Substitutions in a nanobody against an archaeal HicB-like antitoxin

The starting design is a 124-residue nanobody (VHH) modelled with its CDR2 and CDR3 loops against the target, a HicB-like antitoxin from an archaeal toxin-antitoxin system. The structures, and every effect on binding described here, are computed predictions rather than measurements.

Target sequence: MGKPKHYLDIVIVKEKLSTGRPVFVAHCTSLGITSQGSTVEDATKNIKEAIDLYLEECPEKVEEVTSESPPTFSFVEV

Starting nanobody: QVQLQESGGGLVQAGESLRLSCAASGGTFSIKVMGWFRQAPGKEREFVASIFWEGGPTYAMDFVKGRFTISRDNSKNTLYLQMNSLKPEDTAVYYCAAGRRNFLTDLPRFYDYWGQGTQVTVSS

Structure prediction before any mutation:
Amino acid sequence: MGKPKHYLDIVIVKEKLSTGRPVFVAHCTSLGITSQGSTVEDATKNIKEAIDLYLEECPEKVEEVTSESPPTFSFVEV
Amino acid sequence: QVQLQESGGGLVQAGESLRLSCAASGGTFSIKVMGWFRQAPGKEREFVASIFWEGGPTYAMDFVKGRFTISRDNSKNTLYLQMNSLKPEDTAVYYCAAGRRNFLTDLPRFYDYWGQGTQVTVSS
Repeated sequence: MGKPKHYLDIVIVKEKLSTGRPVFVAHCTSLGITSQGSTVEDATKNIKEAIDLYLEECPEKVEEVTSESPPTFSFVEV
Repeated sequence: QVQLQESGGGLVQAGESLRLSCAASGGTFSIKVMGWFRQAPGKEREFVASIFWEGGPTYAMDFVKGRFTISRDNSKNTLYLQMNSLKPEDTAVYYCAAGRRNFLTDLPRFYDYWGQGTQVTVSS
């Protein structure tokens, strides 16, 4: 039937370029990958493409760095 | 073929600054990212910092944050590493690297082109 799903966490933060323009930077700390986009949607798409390329080149990483369940994230205001 | 040539290395005292340069030539239209790695004797090559060639954020290891700044001059096809507050543990051969894939990574195998390296020696 189906294979187990594999999950990787990413973090997207809003930053500013030196020109003052906003950019969304996506980080996959498990693989040490950084990508970017002009919107959250673009940054998500771009880092997914980078992860796919990385895992094609390093298939051994799939089980090393992924989880079989989605992680839970929480935030606190300070 | 893409060729990378580092320069600017040398012997300096702890606490001093040094700026490394890496000139890129040949087929540079294919370069999407560039970065710096370093290798001390008997150690593995270690990622320092990288930058998107067409613009965007930079990525640097925590041990150099606040001391090293990576930058690029598009008009000269040259990558820079400004190294401030140098410490003896920064002693290494510093390598310029370039990759054809459009993401920043700390793994050397995703960088397709490499310079021959420049020696940085920081004395106490």

Numbering runs sequentially along each chain, with no antibody scheme. In CDR2, Phe52 lies across the target's strand residues Thr34, Ser35 and Gln36, the Gly55 backbone hydrogen bonds to target Gln36, and Pro57 touches target Val25. In CDR3, Leu104 pairs its backbone with target Thr34, and Phe103 sits between the target's strand (Ile33) and helix (Ala50, Leu53). Further along that helix, Leu107 meets target Tyr54, and Phe110 covers target Tyr54 and Glu57. Each mutant is built on and compared with the current lead, initially this design.

The F52Y/D106E mutant is predicted to bind worse. The model cannot place it confidently, so there are no new contacts to read. Tyrosine adds a hydroxyl to the ring lying on the target strand, and glutamate lengthens a side chain that only grazed target Leu31 and Gly32. Either could be responsible.

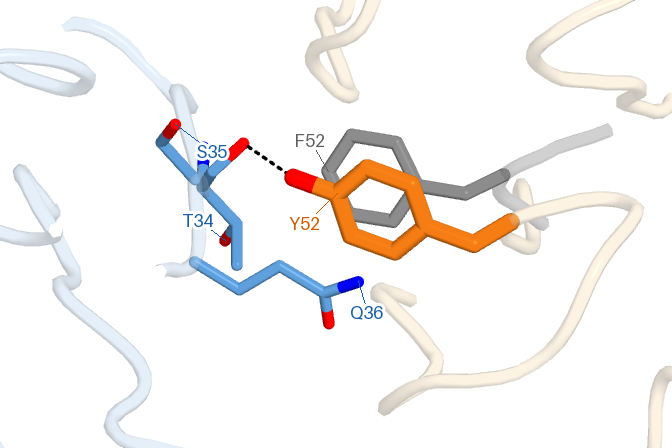
F52Y beside target Thr34, Ser35 and Gln36, with the old side chain gray, the new one orange and target residues blue. Here and below, any dashes link polar atoms that lie close in one sampled model; the discussion ignores those that don't recur across predictions.

F103L/D106G is expected to be a weaker binder, also without a reliable pose. It removes the ring that touched target Ile33, Ala50 and Leu53, and glycine may loosen CDR3, but the two effects cannot be separated.

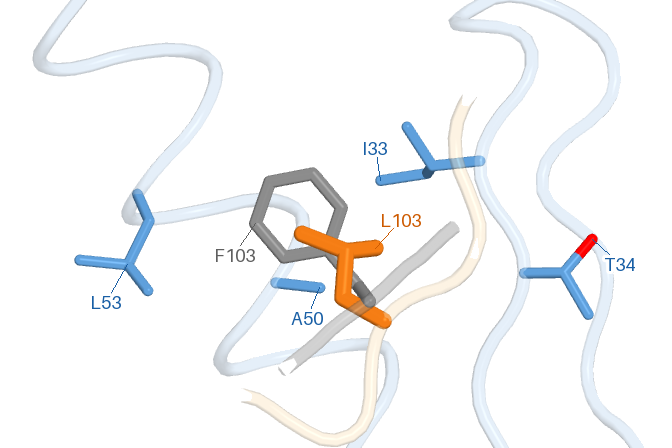
F103L with target Ile33, Thr34, Ala50 and Leu53.

Next, F52R/G56D is predicted to impair binding, and no dependable arrangement emerges. A flexible cation replaces the flat ring over the target strand, while an acid replaces a glycine lying close to target Leu17 and Gln36. Both charges could be costly to bury.

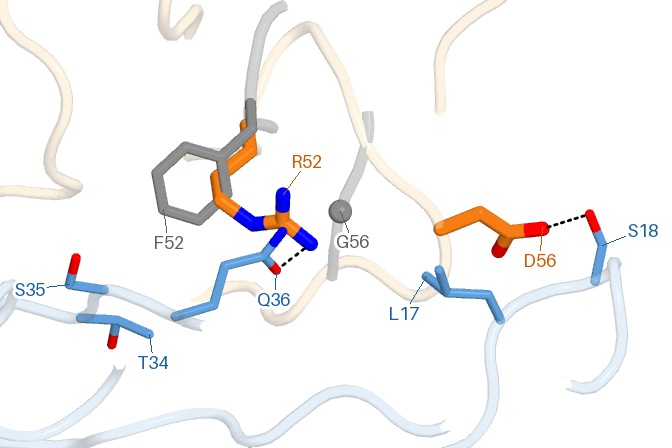
F52R/G56D with target Leu17, Ser18 and Thr34 to Gln36.

F52N, on its own, is inferior by the score and leaves the pose uncertain. Asparagine might seem a natural partner for the target's polar Thr34, Ser35 and Gln36, but the result suggests that this stretch is better served by a broad nonpolar cover.

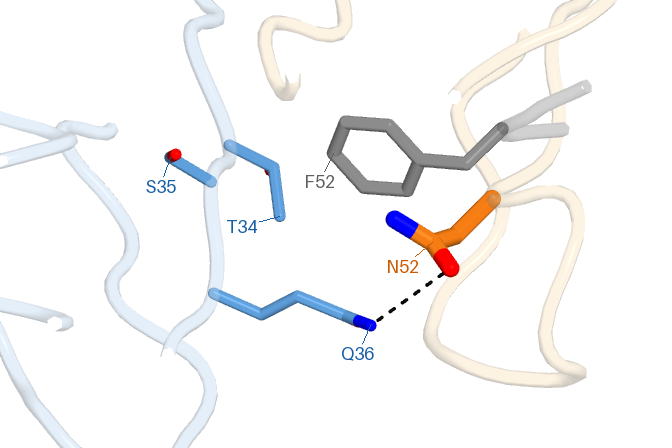
F52N with target Thr34, Ser35 and Gln36.

With L107R/F110I, predicted binding is essentially unchanged. Arg107 keeps the contact with target Tyr54 and adds a salt bridge to target Glu57, while Ile110 touches target Leu53 instead of Tyr54 and Glu57. The nanobody's Asn102 gains hydrogen bonds to target Gln36, but its Phe103 and Leu104 lose some strand packing. Gains and losses may cancel, and the starting design stays the current lead.

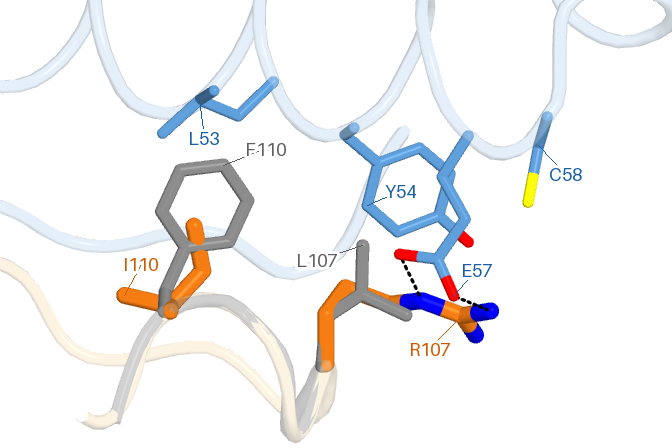
L107R/F110I with target Leu53, Tyr54, Glu57 and Cys58, the old binder laid onto the new pose.

T105F/D106Q is predicted to stabilize the complex and becomes the current lead. Thr105 and Asp106 hardly reached the target. Now Phe105 nestles against target Ile33, Ala50 and Tyr54, and Gln106 rests on target Gly32 and forms a backbone hydrogen bond with it. Phe103 gives up target Ile33 and picks up Asn46 and Glu49. Filling the hydrophobic space between strand and helix and extending the backbone pairing are both plausible contributions.

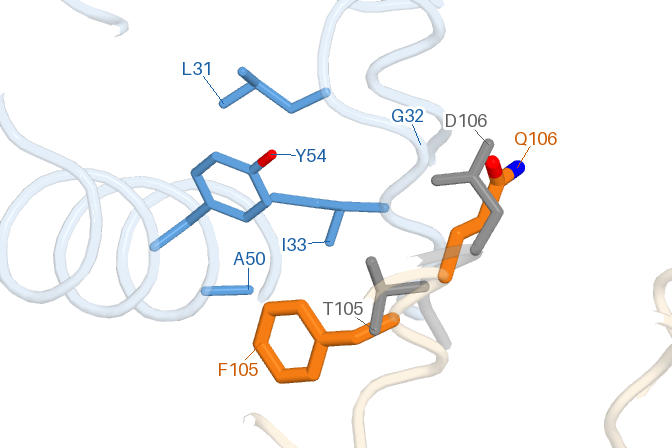
T105F/D106Q with target Leu31, Gly32, Ile33, Ala50 and Tyr54.

L104D is expected to be a much weaker binder, with no trustworthy pose. Leu104 both lay against target Thr34 and hydrogen bonded to its backbone. Aspartate has the same backbone atoms, so the likely trouble is the side chain, which brings a charge to the strand pairing and removes its nonpolar cover.

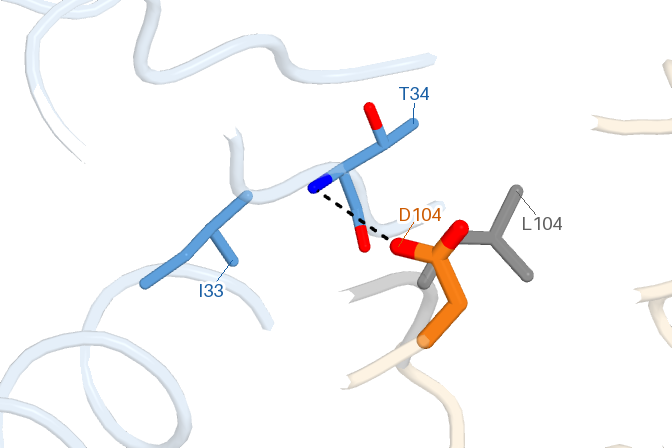
L104D with target Ile33 and Thr34.

The G55L/F105H mutant is predicted to destabilize the complex. Leu55 loses the hydrogen bond to target Gln36 and finds no lasting contact in return. His105 still touches target Ile33 and Tyr54 and bonds to the backbone of target Leu31, but no longer reaches Ala50. Both sites lose something, so neither can be singled out.

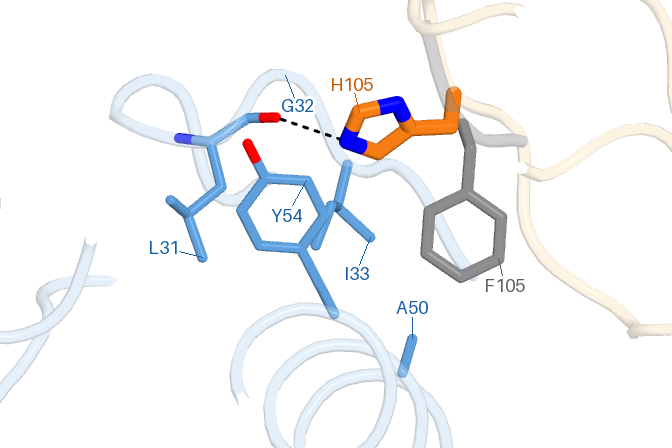
F105H with target Leu31, Gly32, Ile33, Ala50 and Tyr54.

F103V/L104I is superior by the score and takes over as the current lead. Phe103 had spread over target Ser35, Asn46, Glu49 and Ala50, whereas Val103 touches only Ala50. Ile104 keeps the backbone bond to target Thr34, with less side-chain contact. Contacts alone do not explain the gain. Beta-branched residues favor an extended backbone, which may suit the strand pairing, and valine may fit more easily near Phe105.

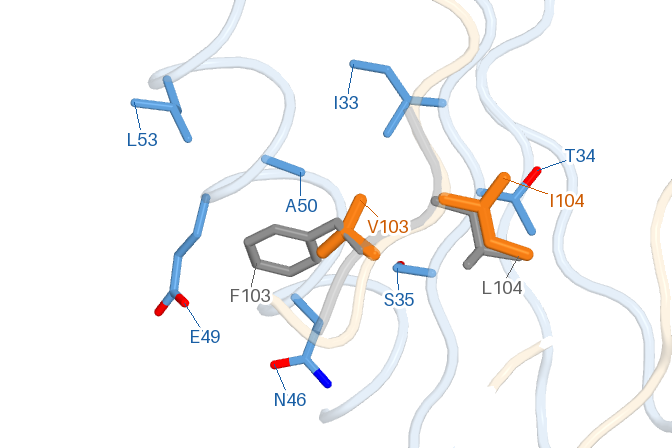
F103V/L104I with target Ile33 to Ser35, Asn46, Glu49, Ala50 and Leu53.

The reversion I104L makes no appreciable difference to predicted binding. Leucine keeps the backbone bond and regains side-chain contact with target Thr34, while the nanobody's Tyr59 leaves target His27. Since either residue serves here, the preceding gain probably comes mainly from Val103. The current lead retains Ile104.

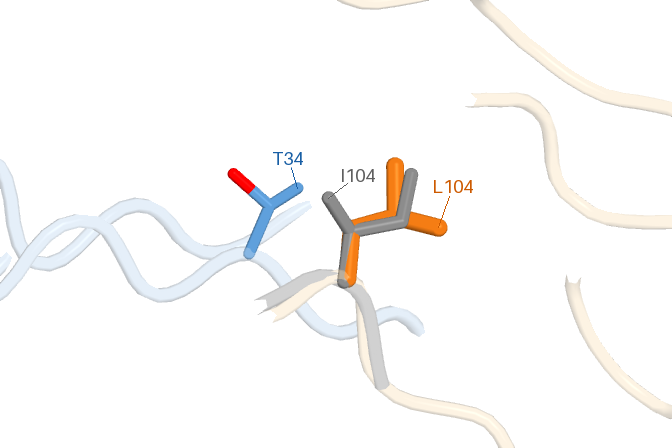
I104L with target Thr34.

For F105I/R109K, the prediction is worse binding. Ile105 touches the same target residues as the phenylalanine, and Lys109 forms a salt bridge with target Glu57 in place of arginine's bond to that residue's backbone and contact with Cys58. Asn102 gains bonds to target Gln36 as Gly55 loses its own. Isoleucine may fill the space less well than a ring, though the lysine could also contribute.

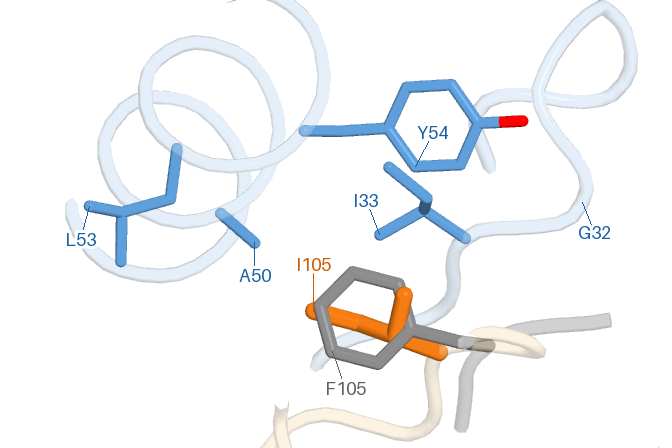
F105I with target Gly32, Ile33, Ala50, Leu53 and Tyr54.

V103Y/F105I is predicted to impair binding severely. Tyr103 reaches target Ser35 and Glu49 as well as Ala50, and Ile105 again keeps its three neighbors, so no loss of contact accounts for it. The drop exceeds that of the previous mutant, which shares F105I, hinting that a bulky ring at 103 is unwelcome.

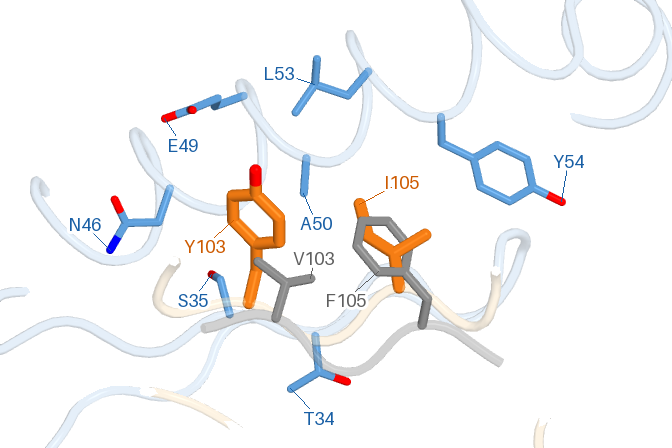
V103Y/F105I with target Thr34, Ser35, Asn46, Glu49, Ala50, Leu53 and Tyr54.

R101W/F110W is far inferior by the score. Trp101 touches target Leu53 as the arginine did, and Trp110 keeps target Leu53, Tyr54 and Glu57. The unchanged contacts offer no explanation, although two large indoles might crowd each other on this part of the helix.

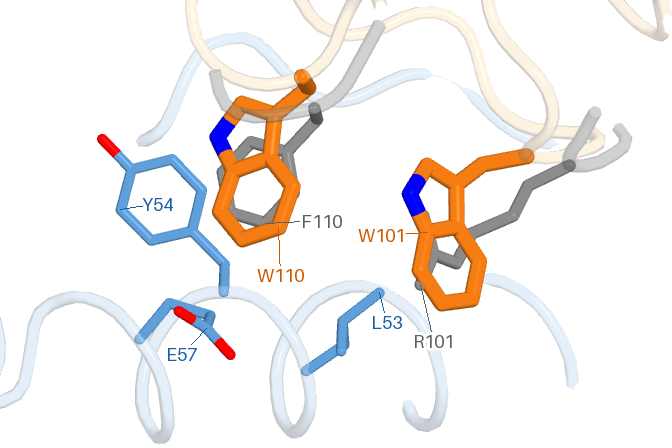
R101W/F110W with target Leu53, Tyr54 and Glu57.

The single substitution F105L is predicted to bind much worse. Leucine holds on to target Ile33 and Ala50 but loses Tyr54. Gln106 also loses its backbone bond and contact with target Gly32, and Phe110 leaves target Glu57, which outweighs any benefit from new Asn102 bonds to target Gln36. The phenyl ring appears to brace the neighboring loop as well as fill its own site.

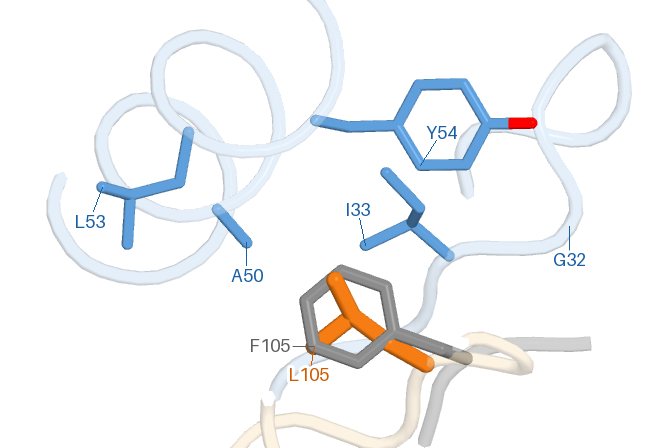
F105L with target Gly32, Ile33, Ala50, Leu53 and Tyr54.

F52H/I104L is expected to be a far weaker binder. His52 keeps only target Gln36, abandoning Thr34 and Ser35, while Leu104 pairs with target Thr34 as before. Because I104L alone was neutral, histidine is the likely cause, its smaller, more polar ring covering less of the strand.

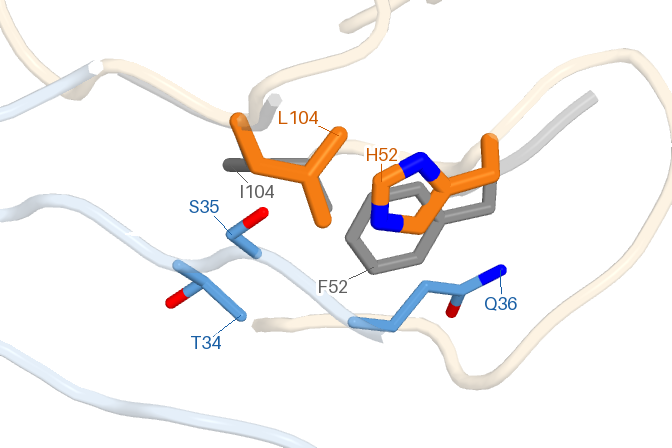
F52H/I104L with target Thr34, Ser35 and Gln36.

G55S is predicted to improve binding and becomes the current lead. Glycine bonded to target Gln36 through its backbone, whereas serine does so through its side chain. Nearby, Pro57 moves from target Glu15 to Leu17. A small hydroxyl seems well matched to the glutamine amide, offering a bond that leucine's side chain could not.

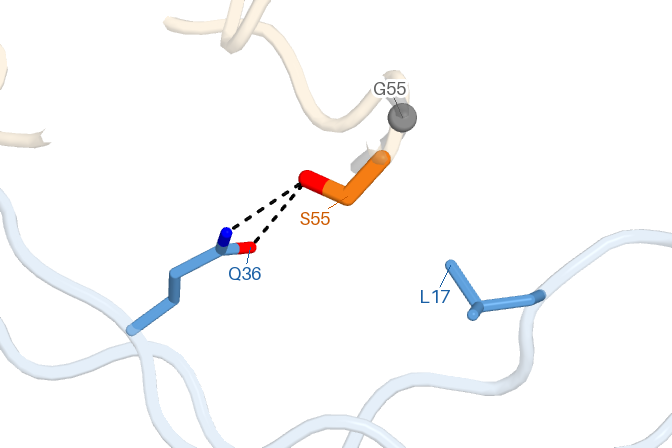
G55S with target Leu17 and Gln36.

L107P/R109Y is predicted to destabilize the complex and is not kept. Pro107 still touches target Tyr54, and Tyr109 rests on and hydrogen bonds to target Glu57, which the arginine only brushed in the current lead. The contacts do not explain the decline, though proline could distort the backbone just after the pairing at Gln106.

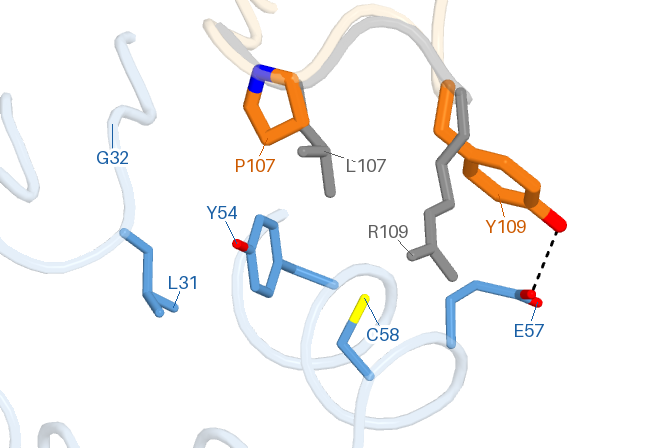
L107P/R109Y with target Leu31, Gly32, Tyr54, Glu57 and Cys58.

The best design overall carries G55S/F103V/L104I/T105F/D106Q. It is predicted to bind far better than the start, with a confidently modelled interface.

Final nanobody: QVQLQESGGGLVQAGESLRLSCAASGGTFSIKVMGWFRQAPGKEREFVASIFWESGPTYAMDFVKGRFTISRDNSKNTLYLQMNSLKPEDTAVYYCAAGRRNVIFQLPRFYDYWGQGTQVTVSS

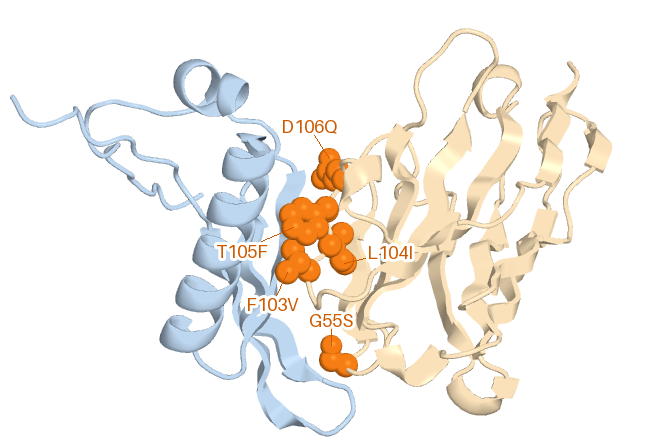
The whole final complex, with the target pale blue, the nanobody pale orange and side chains that differ from the start as orange spheres.

For this target, the predictions favor a CDR3 that pairs with the exposed strand and fills the hydrophobic space beside the helix. Nanobody positions 104 and 106 supply backbone bonds to target Thr34 and Gly32. Either isoleucine or leucine suits 104, and glutamine works at 106, though it was never tested alone. Phenylalanine is favored at 105, against target Ile33, Ala50 and Tyr54, with a compact valine at 103 over Ala50. Arg101, Leu107 and Phe110 complete the cover of target Leu53, Tyr54 and Glu57.

In CDR2, the predictions favor phenylalanine at 52 across target Thr34 to Gln36 and serine at 55 to bond with Gln36, with Pro57 and Tyr59 resting on target Leu17 and His27. They argue against polar replacements at 52, aspartate at 104 and leucine at 105. Less certainly, since these came in pairs, they disfavor histidine or isoleucine at 105, tyrosine at 103, leucine at 55 and tryptophans at 101 and 110. No mutant that adds a salt bridge or side-chain hydrogen bond to target Glu57 comes out ahead, so the hydrophobic fit and strand pairing look like the better priorities.